# Fitting a nanobody to a LuxR-type helix-turn-helix domain

How can a binder cover greasy side chains when charged ones lie among them? Burying nonpolar surface is favorable, but stripping water from a charge is costly unless a partner replaces it. This problem is posed by the largely helical site on the target, an HTH LuxR-type domain-containing protein from Paenibacillus.

Target sequence: MNATAIFSPVTLYVSNRFDFTQREAKIYNIVIMNGYSNKEFATALDISERTVRNHFQRMMEKSGVDSTKKMMAIGM

Starting nanobody: QVQLQESGGGLVQPGGSLRLSCAASGSTSRPIYSGWYRQPPGKQREWVATILVFGGTNYADSVKGRFAISRDNAKNTVYLQMNDLKPEDTAVYYCNADYLTEDSWGQGTQVTVSS

Computed backbone of the complex, before any changes:
């Protein structure tokens, strides 16, 4: 059994369209689809917000947006 | 590089319980995703349970209501409480964790349910 069944249809669409890796798709599905902030995610992972932003940079480059809020919007 | 070590496996009679532990070392962050998989004798590895960074959990149908995944962030350890064990639960159990930059797998711990 794989984790594909827990991805929303929006996550599957966005990930396929923008060539997200499996890890990026998991992050999109958990964090961005549920509206968690960079600060909330950083606290949960016990890392800095800057580190979170650095890891999201690749996803933003792939999707052509400059914020996680805009990244969620491209799936609407 | 993150290393995961499972413990808590063993031989148990049907209806018994075991708690598996998965301790992480070498990590600079908490995992986004942690999970347990198992490989029964002669079969492919199958998913058992998942816990997400924000606390959501999911289980395979075959273990729902009998197994519980949990996490202790202070100890960097994920647990699998296995109750009402059946012979079909016999397998090598592997933990898995996904971090921002890498994923990691343990070496496995044997669980044998036999009378």
């Amino acid at each position: 059994m794989n984790a594909t069944a827990i991805f929303s249809p929006v996550t599957l669409y966005v990930s396929n369209r923008f060539d997200f890796t499996q890890r990026e798709a998991k992050i999109y599905n958990i964090v961005i689809m549920n509206g968690y902030s960079n600060k909330e995610f950083a606290t949960a992972l016990d890392i800095s917000e800057r580190t979170v932003r650095n890891h999201f940079q690749r996803m933003m480059e792939k999707s052509g947006v400059d914020s996680t809020k805009k990244m969620m919007a491209i799936g609407m | 590089q993150v290393q995961l070590q499972e413990s808590g496996g063993g031989l148990v009679q049907p209806g018994g319980s075991l708690r598996l532990s998965c301790a992480a070392s070498g990590s600079t962050s908490r995992p986004i995703y942690s999970g347990w998989y198992r490989q029964p004798p002669g079969k492919q590895r199958e998913w058992v349970a998942t816990i997400l960074v924000f606390g959501g959990t999911n289980y395979a149908d075959s273990v729902k209501g009998r197994f519980a995944i949990s996490r202790d962030n202070a100890k960097n350890t994920v647990y699998l409480q296995m109750n009402d064990l059946k012979p079909e639960d016999t397998a090598v159990y592997y933990c898995n964790a996904d971090y921002l930059t890498e994923d990691s797998w343990g070496q496995g711990t044997q669980v044998t349910v036999s009378s």

Every structure and every change in binding described here is a computational prediction, unconfirmed by experiment. Numbering runs sequentially along each chain, without an antibody scheme. Each candidate is made from the best design so far and compared with it. Substitutions are always in the nanobody, mostly within its binding loops, CDR1 to CDR3.

## 1. Positions 30 and 32

Problem: In CDR1, Arg30 rests against target Leu45 and Asp46, with a backbone hydrogen bond to Leu45, while Ile32 meets target Ile27 and Phe41. What follows from arginine 30 to lysine and isoleucine 32 to leucine?

Solution: Predicted affinity holds about level, and the starting design stays. Lys30 keeps the same contacts and Leu32 adds target Leu45. Both substitutions preserve the original chemistry, which probably explains the tie.

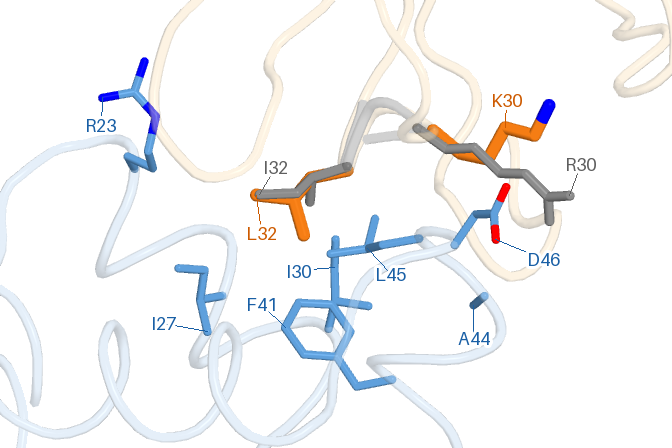
Arginine 30 to lysine and isoleucine 32 to leucine near target Ile27, Phe41, Leu45 and Asp46, with old side chains gray, new ones orange and target residues blue. Here and below, any dashes link polar atoms that lie close in one sampled model; the description keeps to bonds found in a majority of the models.

## 2. Positions 53 and 54

Problem: In CDR2, Val53 touches target Ala44 and Leu45, and Phe54 lies against target Ile30, Tyr36, Phe41 and Ala44. How do valine 53 to phenylalanine and phenylalanine 54 to tryptophan fare?

Solution: The candidate ranks far worse. Its placement is too uncertain to describe contacts, though enlarging adjacent side chains may crowd the site.

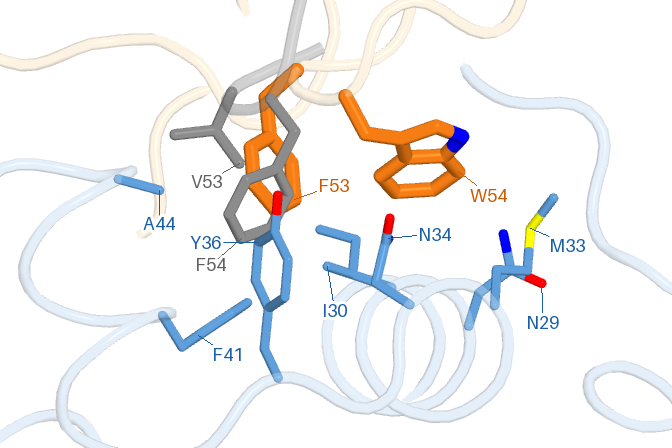
Valine 53 to phenylalanine and phenylalanine 54 to tryptophan near target Ile30, Tyr36, Phe41 and Ala44.

## 3. Positions 30 and 54

Problem: Arg30 borders target Leu45 and Asp46, and Phe54 covers the patch around target Phe41. What about arginine 30 to tyrosine with phenylalanine 54 to valine?

Solution: The pair is predicted to weaken binding. No reliable binding geometry emerges, so contacts cannot assign the blame.

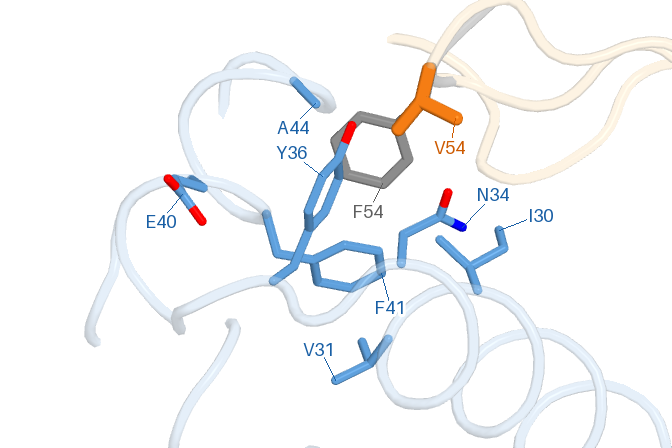
Phenylalanine 54 to valine near target Ile30, Tyr36, Phe41 and Ala44.

## 4. Positions 99 and 101

Problem: In CDR3, the Tyr99 backbone hydrogen-bonds to target Arg23, and Thr101 grazes target Arg23 and His55. What do tyrosine 99 to histidine and threonine 101 to serine do?

Solution: This candidate underperforms in silico. Its position on the target is uncertain, leaving the cause open.

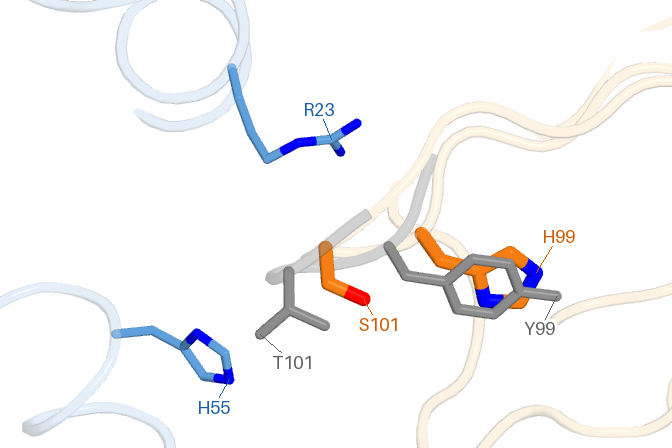
Tyrosine 99 to histidine and threonine 101 to serine near target Arg23 and His55.

## 5. Position 33

Problem: Tyr33 in CDR1 has no lasting contact with the target. What is the effect of tyrosine 33 to aspartate?

Solution: Predicted affinity increases, and this becomes the best design so far. Asp33 forms a salt bridge with target Lys26, which the binder's Ile32 now also touches. The likely gain comes from placing a carboxylate beside a positive charge, where the ring made no steady contribution.

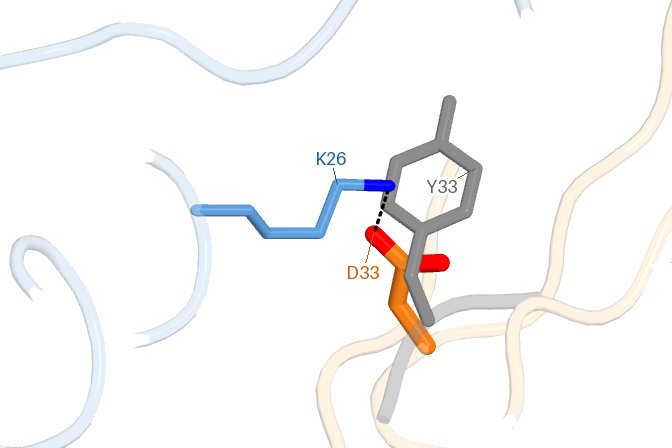
Tyrosine 33 to aspartate beside target Lys26.

## 6. Positions 99 and 103

Problem: Tyr99 bonds to target Arg23 through its backbone, and Asp103 now only brushes target Met1 and Arg23. Do tyrosine 99 to phenylalanine and aspartate 103 to glutamate matter?

Solution: The ranking hardly moves, and neither is kept. Phe99 retains the backbone bond and Glu103 remains marginal, suggesting that the tyrosine hydroxyl is dispensable.

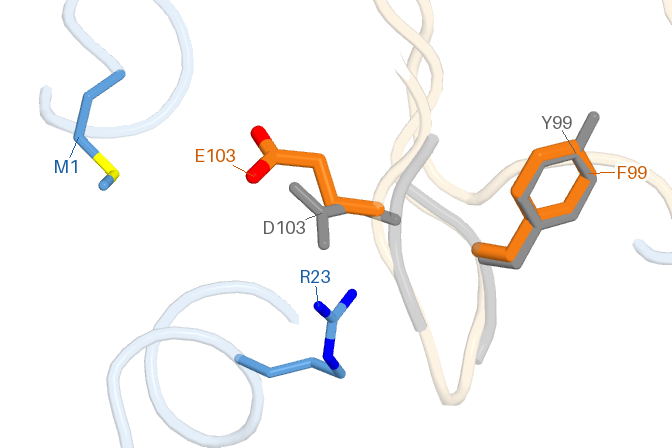
Tyrosine 99 to phenylalanine and aspartate 103 to glutamate near target Met1 and Arg23.

## 7. Positions 31 and 101

Problem: Pro31 in CDR1 skims target Leu45, as Thr101 does target Arg23 and His55. What comes of proline 31 to threonine with threonine 101 to leucine?

Solution: Predicted affinity decreases sharply, and the complex cannot be modelled reliably. Losing proline's rigid ring may loosen CDR1, but the leucine could also be responsible.

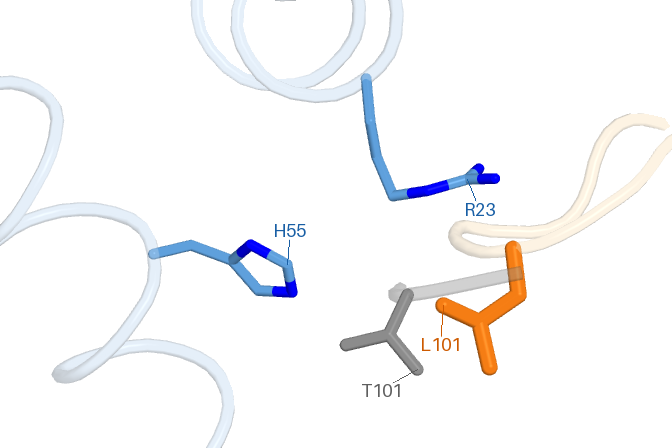
Threonine 101 to leucine near target Arg23 and His55.

## 8. Positions 29 and 31

Problem: Ser29 in CDR1 lightly touches target Leu45, Asp46 and Ile47, and Pro31 just reaches Leu45. How do serine 29 to histidine and proline 31 to tyrosine compare?

Solution: The candidate ranks worse. His29 settles against target Ile47, while Tyr31 stays peripheral. The binder's Arg30 loses target Asp46, and its Val53 loses target Leu45, so the larger residues may shift the loops.

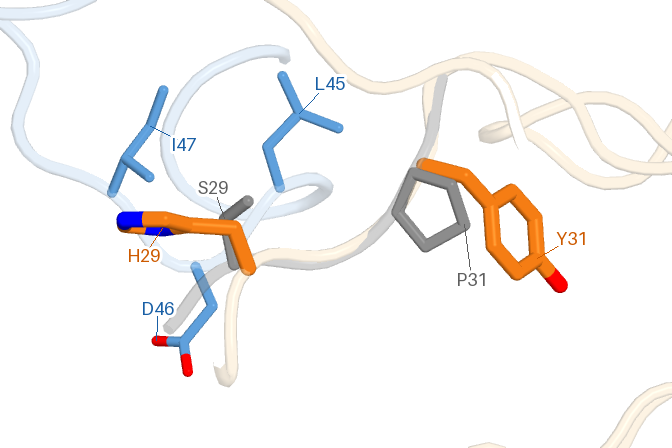
Serine 29 to histidine and proline 31 to tyrosine near target Leu45, Asp46 and Ile47.

## 9. Position 54

Problem: Phe54 sits among target Ile30, Tyr36, Phe41 and Ala44. What does phenylalanine 54 to tyrosine bring?

Solution: It is predicted to weaken binding. Tyr54 keeps those contacts and even hydrogen-bonds to the backbone of target Phe41. That bond may not repay the cost of removing water from a hydroxyl in nonpolar surroundings.

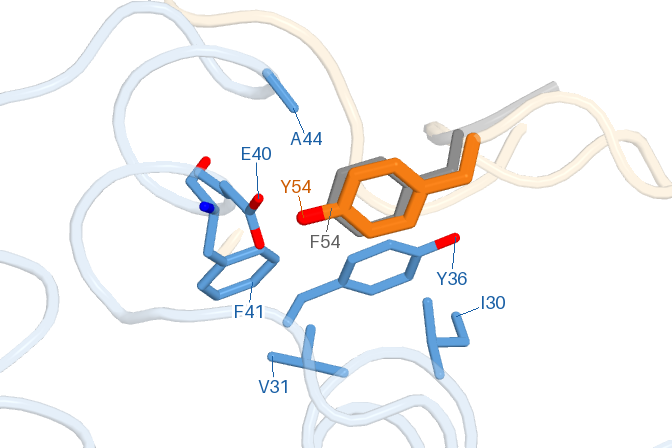
Phenylalanine 54 to tyrosine among target Ile30, Tyr36, Phe41 and Ala44.

## 10. Position 54

Problem: With Phe54 on that same patch, what does phenylalanine 54 to valine do alone?

Solution: Predicted affinity decreases. Val54 touches target Asn34 and Tyr36 but loses Ile30, Phe41 and Ala44. Valine is nonpolar but apparently too short to fill the space.

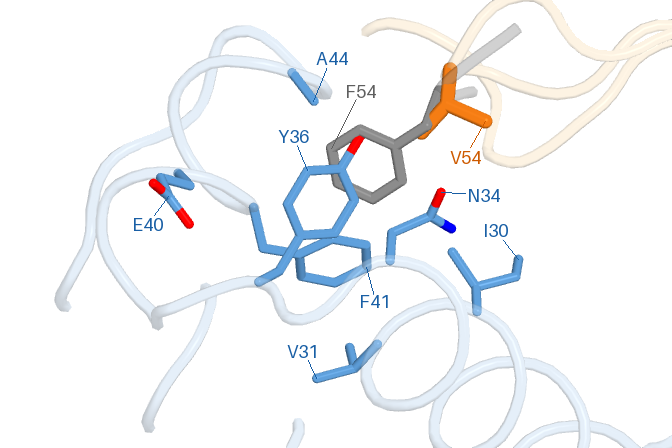
Phenylalanine 54 to valine near target Ile30, Asn34, Tyr36 and Phe41.

## 11. Positions 98 and 100

Problem: In CDR3, Asp98 makes a salt bridge with target Lys26, and Leu100 contacts target Phe41, Leu45 and His55. What follows from aspartate 98 to glutamate and leucine 100 to isoleucine?

Solution: The candidate outperforms in silico, and both substitutions carry forward. Glu98 pairs with target Arg23 as well as Lys26, plausibly because it reaches farther. Ile100 keeps leucine's contacts and adds target Ile47, while the binder's Arg30 loses target Asp46. Better charge pairing, better nonpolar fit or both could explain the gain.

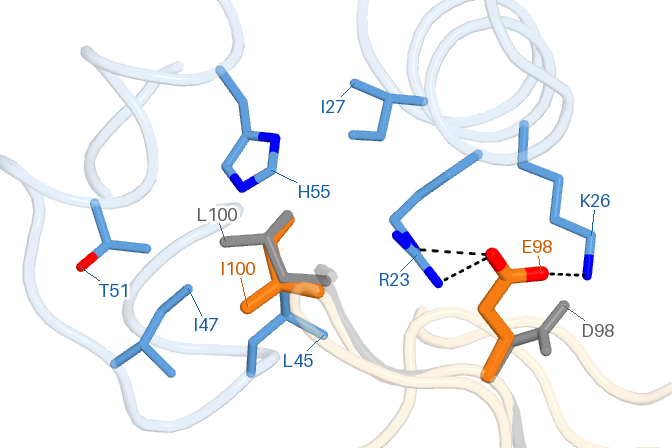
Aspartate 98 to glutamate and leucine 100 to isoleucine near target Arg23, Lys26, Leu45, Ile47 and His55.

## 12. Positions 30 and 52

Problem: Arg30 now touches only target Leu45, still bonding backbone to backbone, and Leu52 in CDR2 meets target Ile30. What about arginine 30 to phenylalanine with leucine 52 to glutamine?

Solution: Together they are predicted to strengthen binding, giving a new best design so far. Phe30 keeps the backbone bond and lies against target Leu45 and Asp46, while Gln52 still meets target Ile30. The binder's framework Trp47 gains target Ala3. A ring may cover Leu45 better than a flexible charged chain, though neither substitution is tested alone.

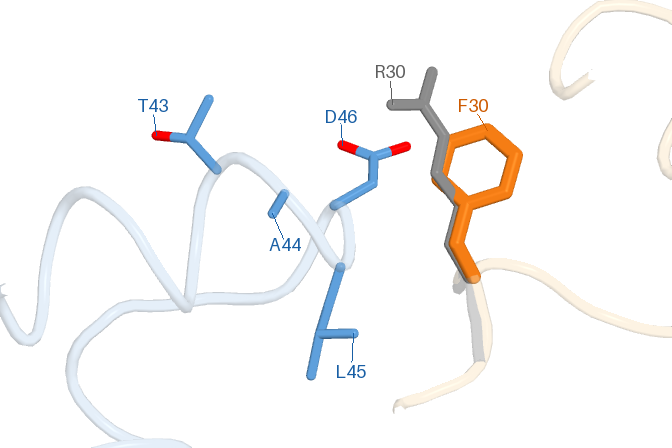
Arginine 30 to phenylalanine near target Ala44, Leu45 and Asp46.

## 13. Positions 30 and 100

Problem: Phe30 covers target Leu45 and Asp46, and Ile100 reaches target Phe41, Leu45, Ile47, Thr51 and His55. How do phenylalanine 30 to alanine and isoleucine 100 to valine fare?

Solution: The candidate ranks far worse. Ala30 keeps the backbone bond but loses target Asp46, and Val100 retains only target Ile47 and His55. Shrinking both probably leaves nonpolar surface poorly covered.

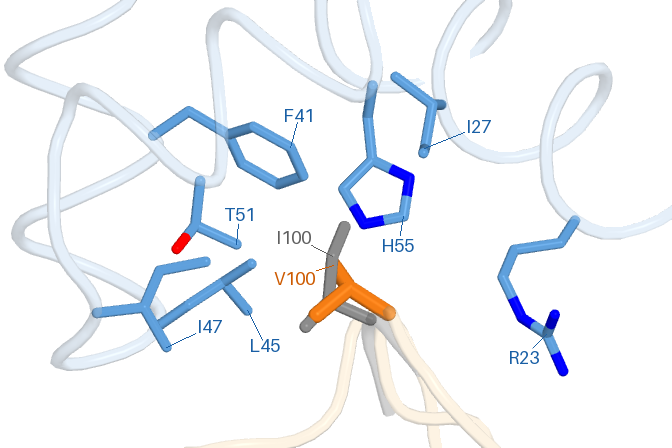
Isoleucine 100 to valine near target Phe41, Leu45, Ile47, Thr51 and His55.

## 14. Positions 99 and 102

Problem: Tyr99 has its backbone bond to target Arg23, which Glu102 in CDR3 only brushes. What do tyrosine 99 to isoleucine and glutamate 102 to phenylalanine do?

Solution: Predicted affinity decreases steeply. The backbone bond survives, Phe102 stays marginal, and the binder's Asp103 gains a salt bridge with target Arg23, although Ile100 loses target Thr51. These contacts do not explain so large a drop.

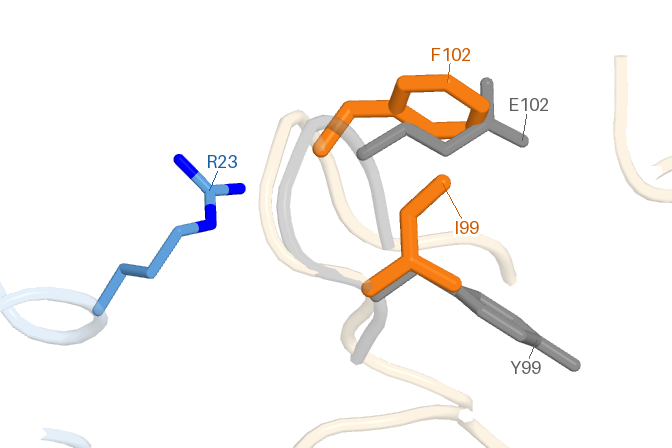
Tyrosine 99 to isoleucine and glutamate 102 to phenylalanine beside target Arg23.

## 15. Position 54

Problem: Phe54 now contacts target Glu40 along with Ile30, Tyr36, Phe41 and Ala44. What is the effect of phenylalanine 54 to arginine?

Solution: It is predicted to weaken binding greatly. Arg54 keeps only target Tyr36 and forms no salt bridge with Glu40. A charged side chain seems ill suited to this mostly nonpolar patch, despite the nearby acid.

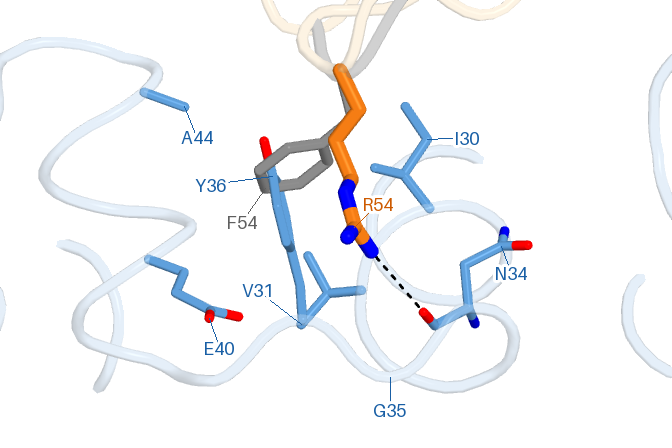
Phenylalanine 54 to arginine near target Ile30, Tyr36, Glu40 and Ala44.

## 16. Positions 28 and 53

Problem: Thr28 in CDR1 grazes target Asp46, and Val53 rests on target Ala44 and Leu45. What comes of threonine 28 to arginine with valine 53 to phenylalanine?

Solution: The candidate underperforms badly in silico. Arg28 forms no salt bridge, and Phe53 adds target Ile30. The binder's Ile32 and Trp47 both change partners, hinting that the ring displaces the nanobody. Candidate 2 also contains Phe53, but neither isolates it.

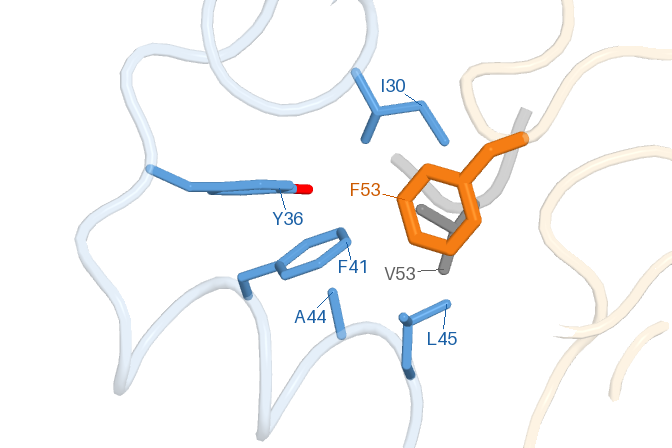
Valine 53 to phenylalanine near target Ile30, Ala44 and Leu45.

## 17. Position 101

Problem: Thr101 makes only glancing contact with target Arg23. What does threonine 101 to tyrosine change?

Solution: Predicted affinity is essentially unchanged, so threonine stays. Tyr101 reaches target Thr51, but this contact, probably at the rim of the interface, seems to add little.

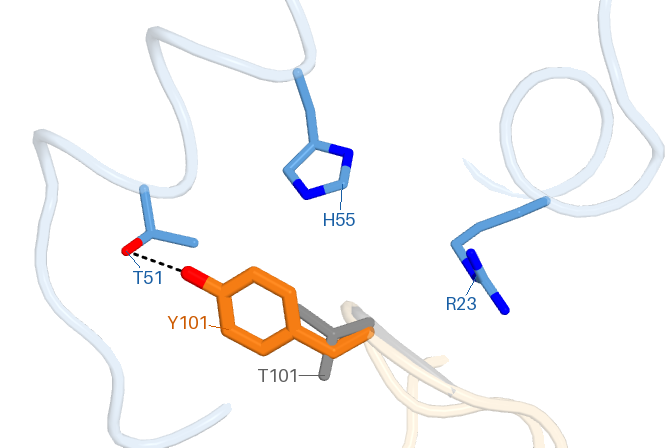
Threonine 101 to tyrosine near target Arg23, Thr51 and His55.

## 18. Positions 28 and 101

Problem: Thr28 and Thr101 skim target Asp46 and Arg23, respectively. How do threonine 28 to serine and threonine 101 to alanine compare?

Solution: The candidate ranks about the same and is not adopted. Both contacts remain faint, suggesting that neither threonine carries much of the interface.

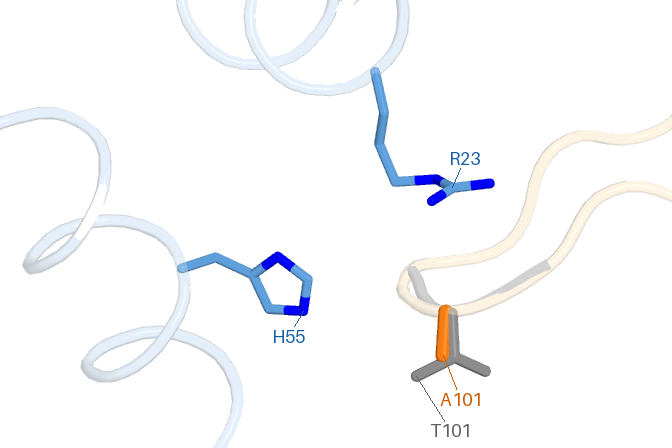
Threonine 101 to alanine near target Arg23 and His55.

## 19. Positions 54 and 101

Problem: Phe54 fills the patch around target Phe41, while Thr101 just reaches target Arg23. What follows from phenylalanine 54 to tyrosine with threonine 101 to isoleucine?

Solution: This pair ranks far worse. Tyr54 loses target Glu40, Phe41 and Ala44, while Ile101 gains target His55. The binder's Trp47 and Thr50 both lose target Ile6. Candidate 9 points to the tyrosine as a likely cause, though the isoleucine may contribute.

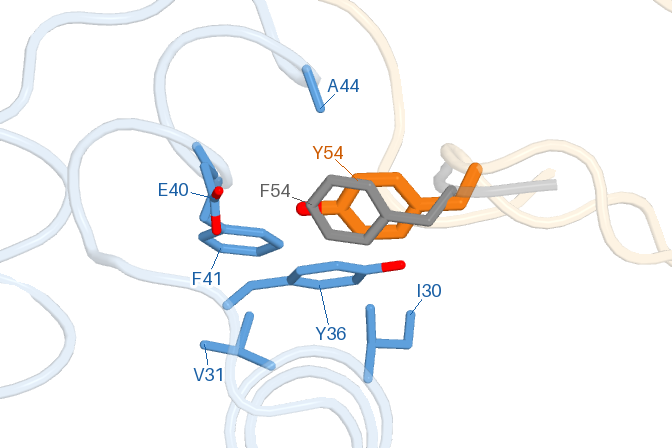
Phenylalanine 54 to tyrosine near target Ile30, Tyr36, Glu40, Phe41 and Ala44.

## What the predictions favor

The best design overall is candidate 12, which ranks far better than the start and has a confidently predicted interface. It carries arginine 30 to phenylalanine, tyrosine 33 to aspartate, leucine 52 to glutamine, aspartate 98 to glutamate and leucine 100 to isoleucine.

Final nanobody: QVQLQESGGGLVQPGGSLRLSCAASGSTSFPIDSGWYRQPPGKQREWVATIQVFGGTNYADSVKGRFAISRDNAKNTVYLQMNDLKPEDTAVYYCNAEYITEDSWGQGTQVTVSS

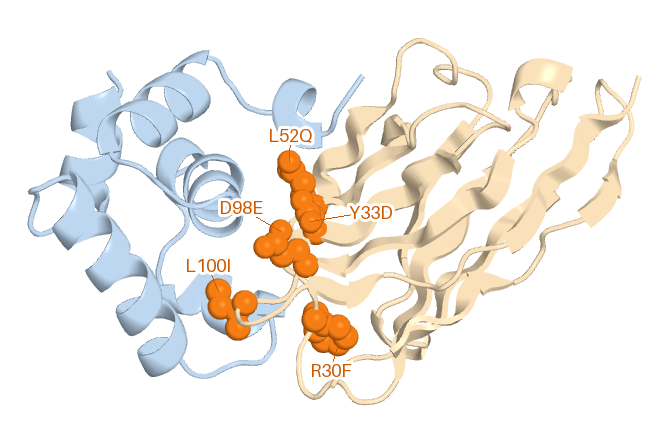
The final complex, with the target pale blue, the binder pale orange and side chains that differ from the start as orange spheres.

The predictions favor well-fitted nonpolar side chains over the target's greasy surface. Binder position 54 prefers phenylalanine to tyrosine, valine or arginine against target Ile30, Tyr36, Phe41 and Ala44. The binder's Phe30, Ile32, Val53 and Ile100 surround target Leu45, although the evidence for each comes from paired substitutions. Its Trp47, Thr50 and Asn58, never varied, meet the target's N-terminal segment around Ile6.

The target's basic residues call for acids: binder Asp33 for Lys26, and binder Glu98 for both Arg23 and Lys26. Backbone hydrogen bonds from binder positions 30 and 99 complete the interface, while position 101 accepts alanine or tyrosine with little effect.

The predictions argue against polarity, charge or a short side chain at binder position 54, and against shrinking positions 30 and 100 together. More tentatively, they disfavor a ring at position 53 and the loss of Pro31.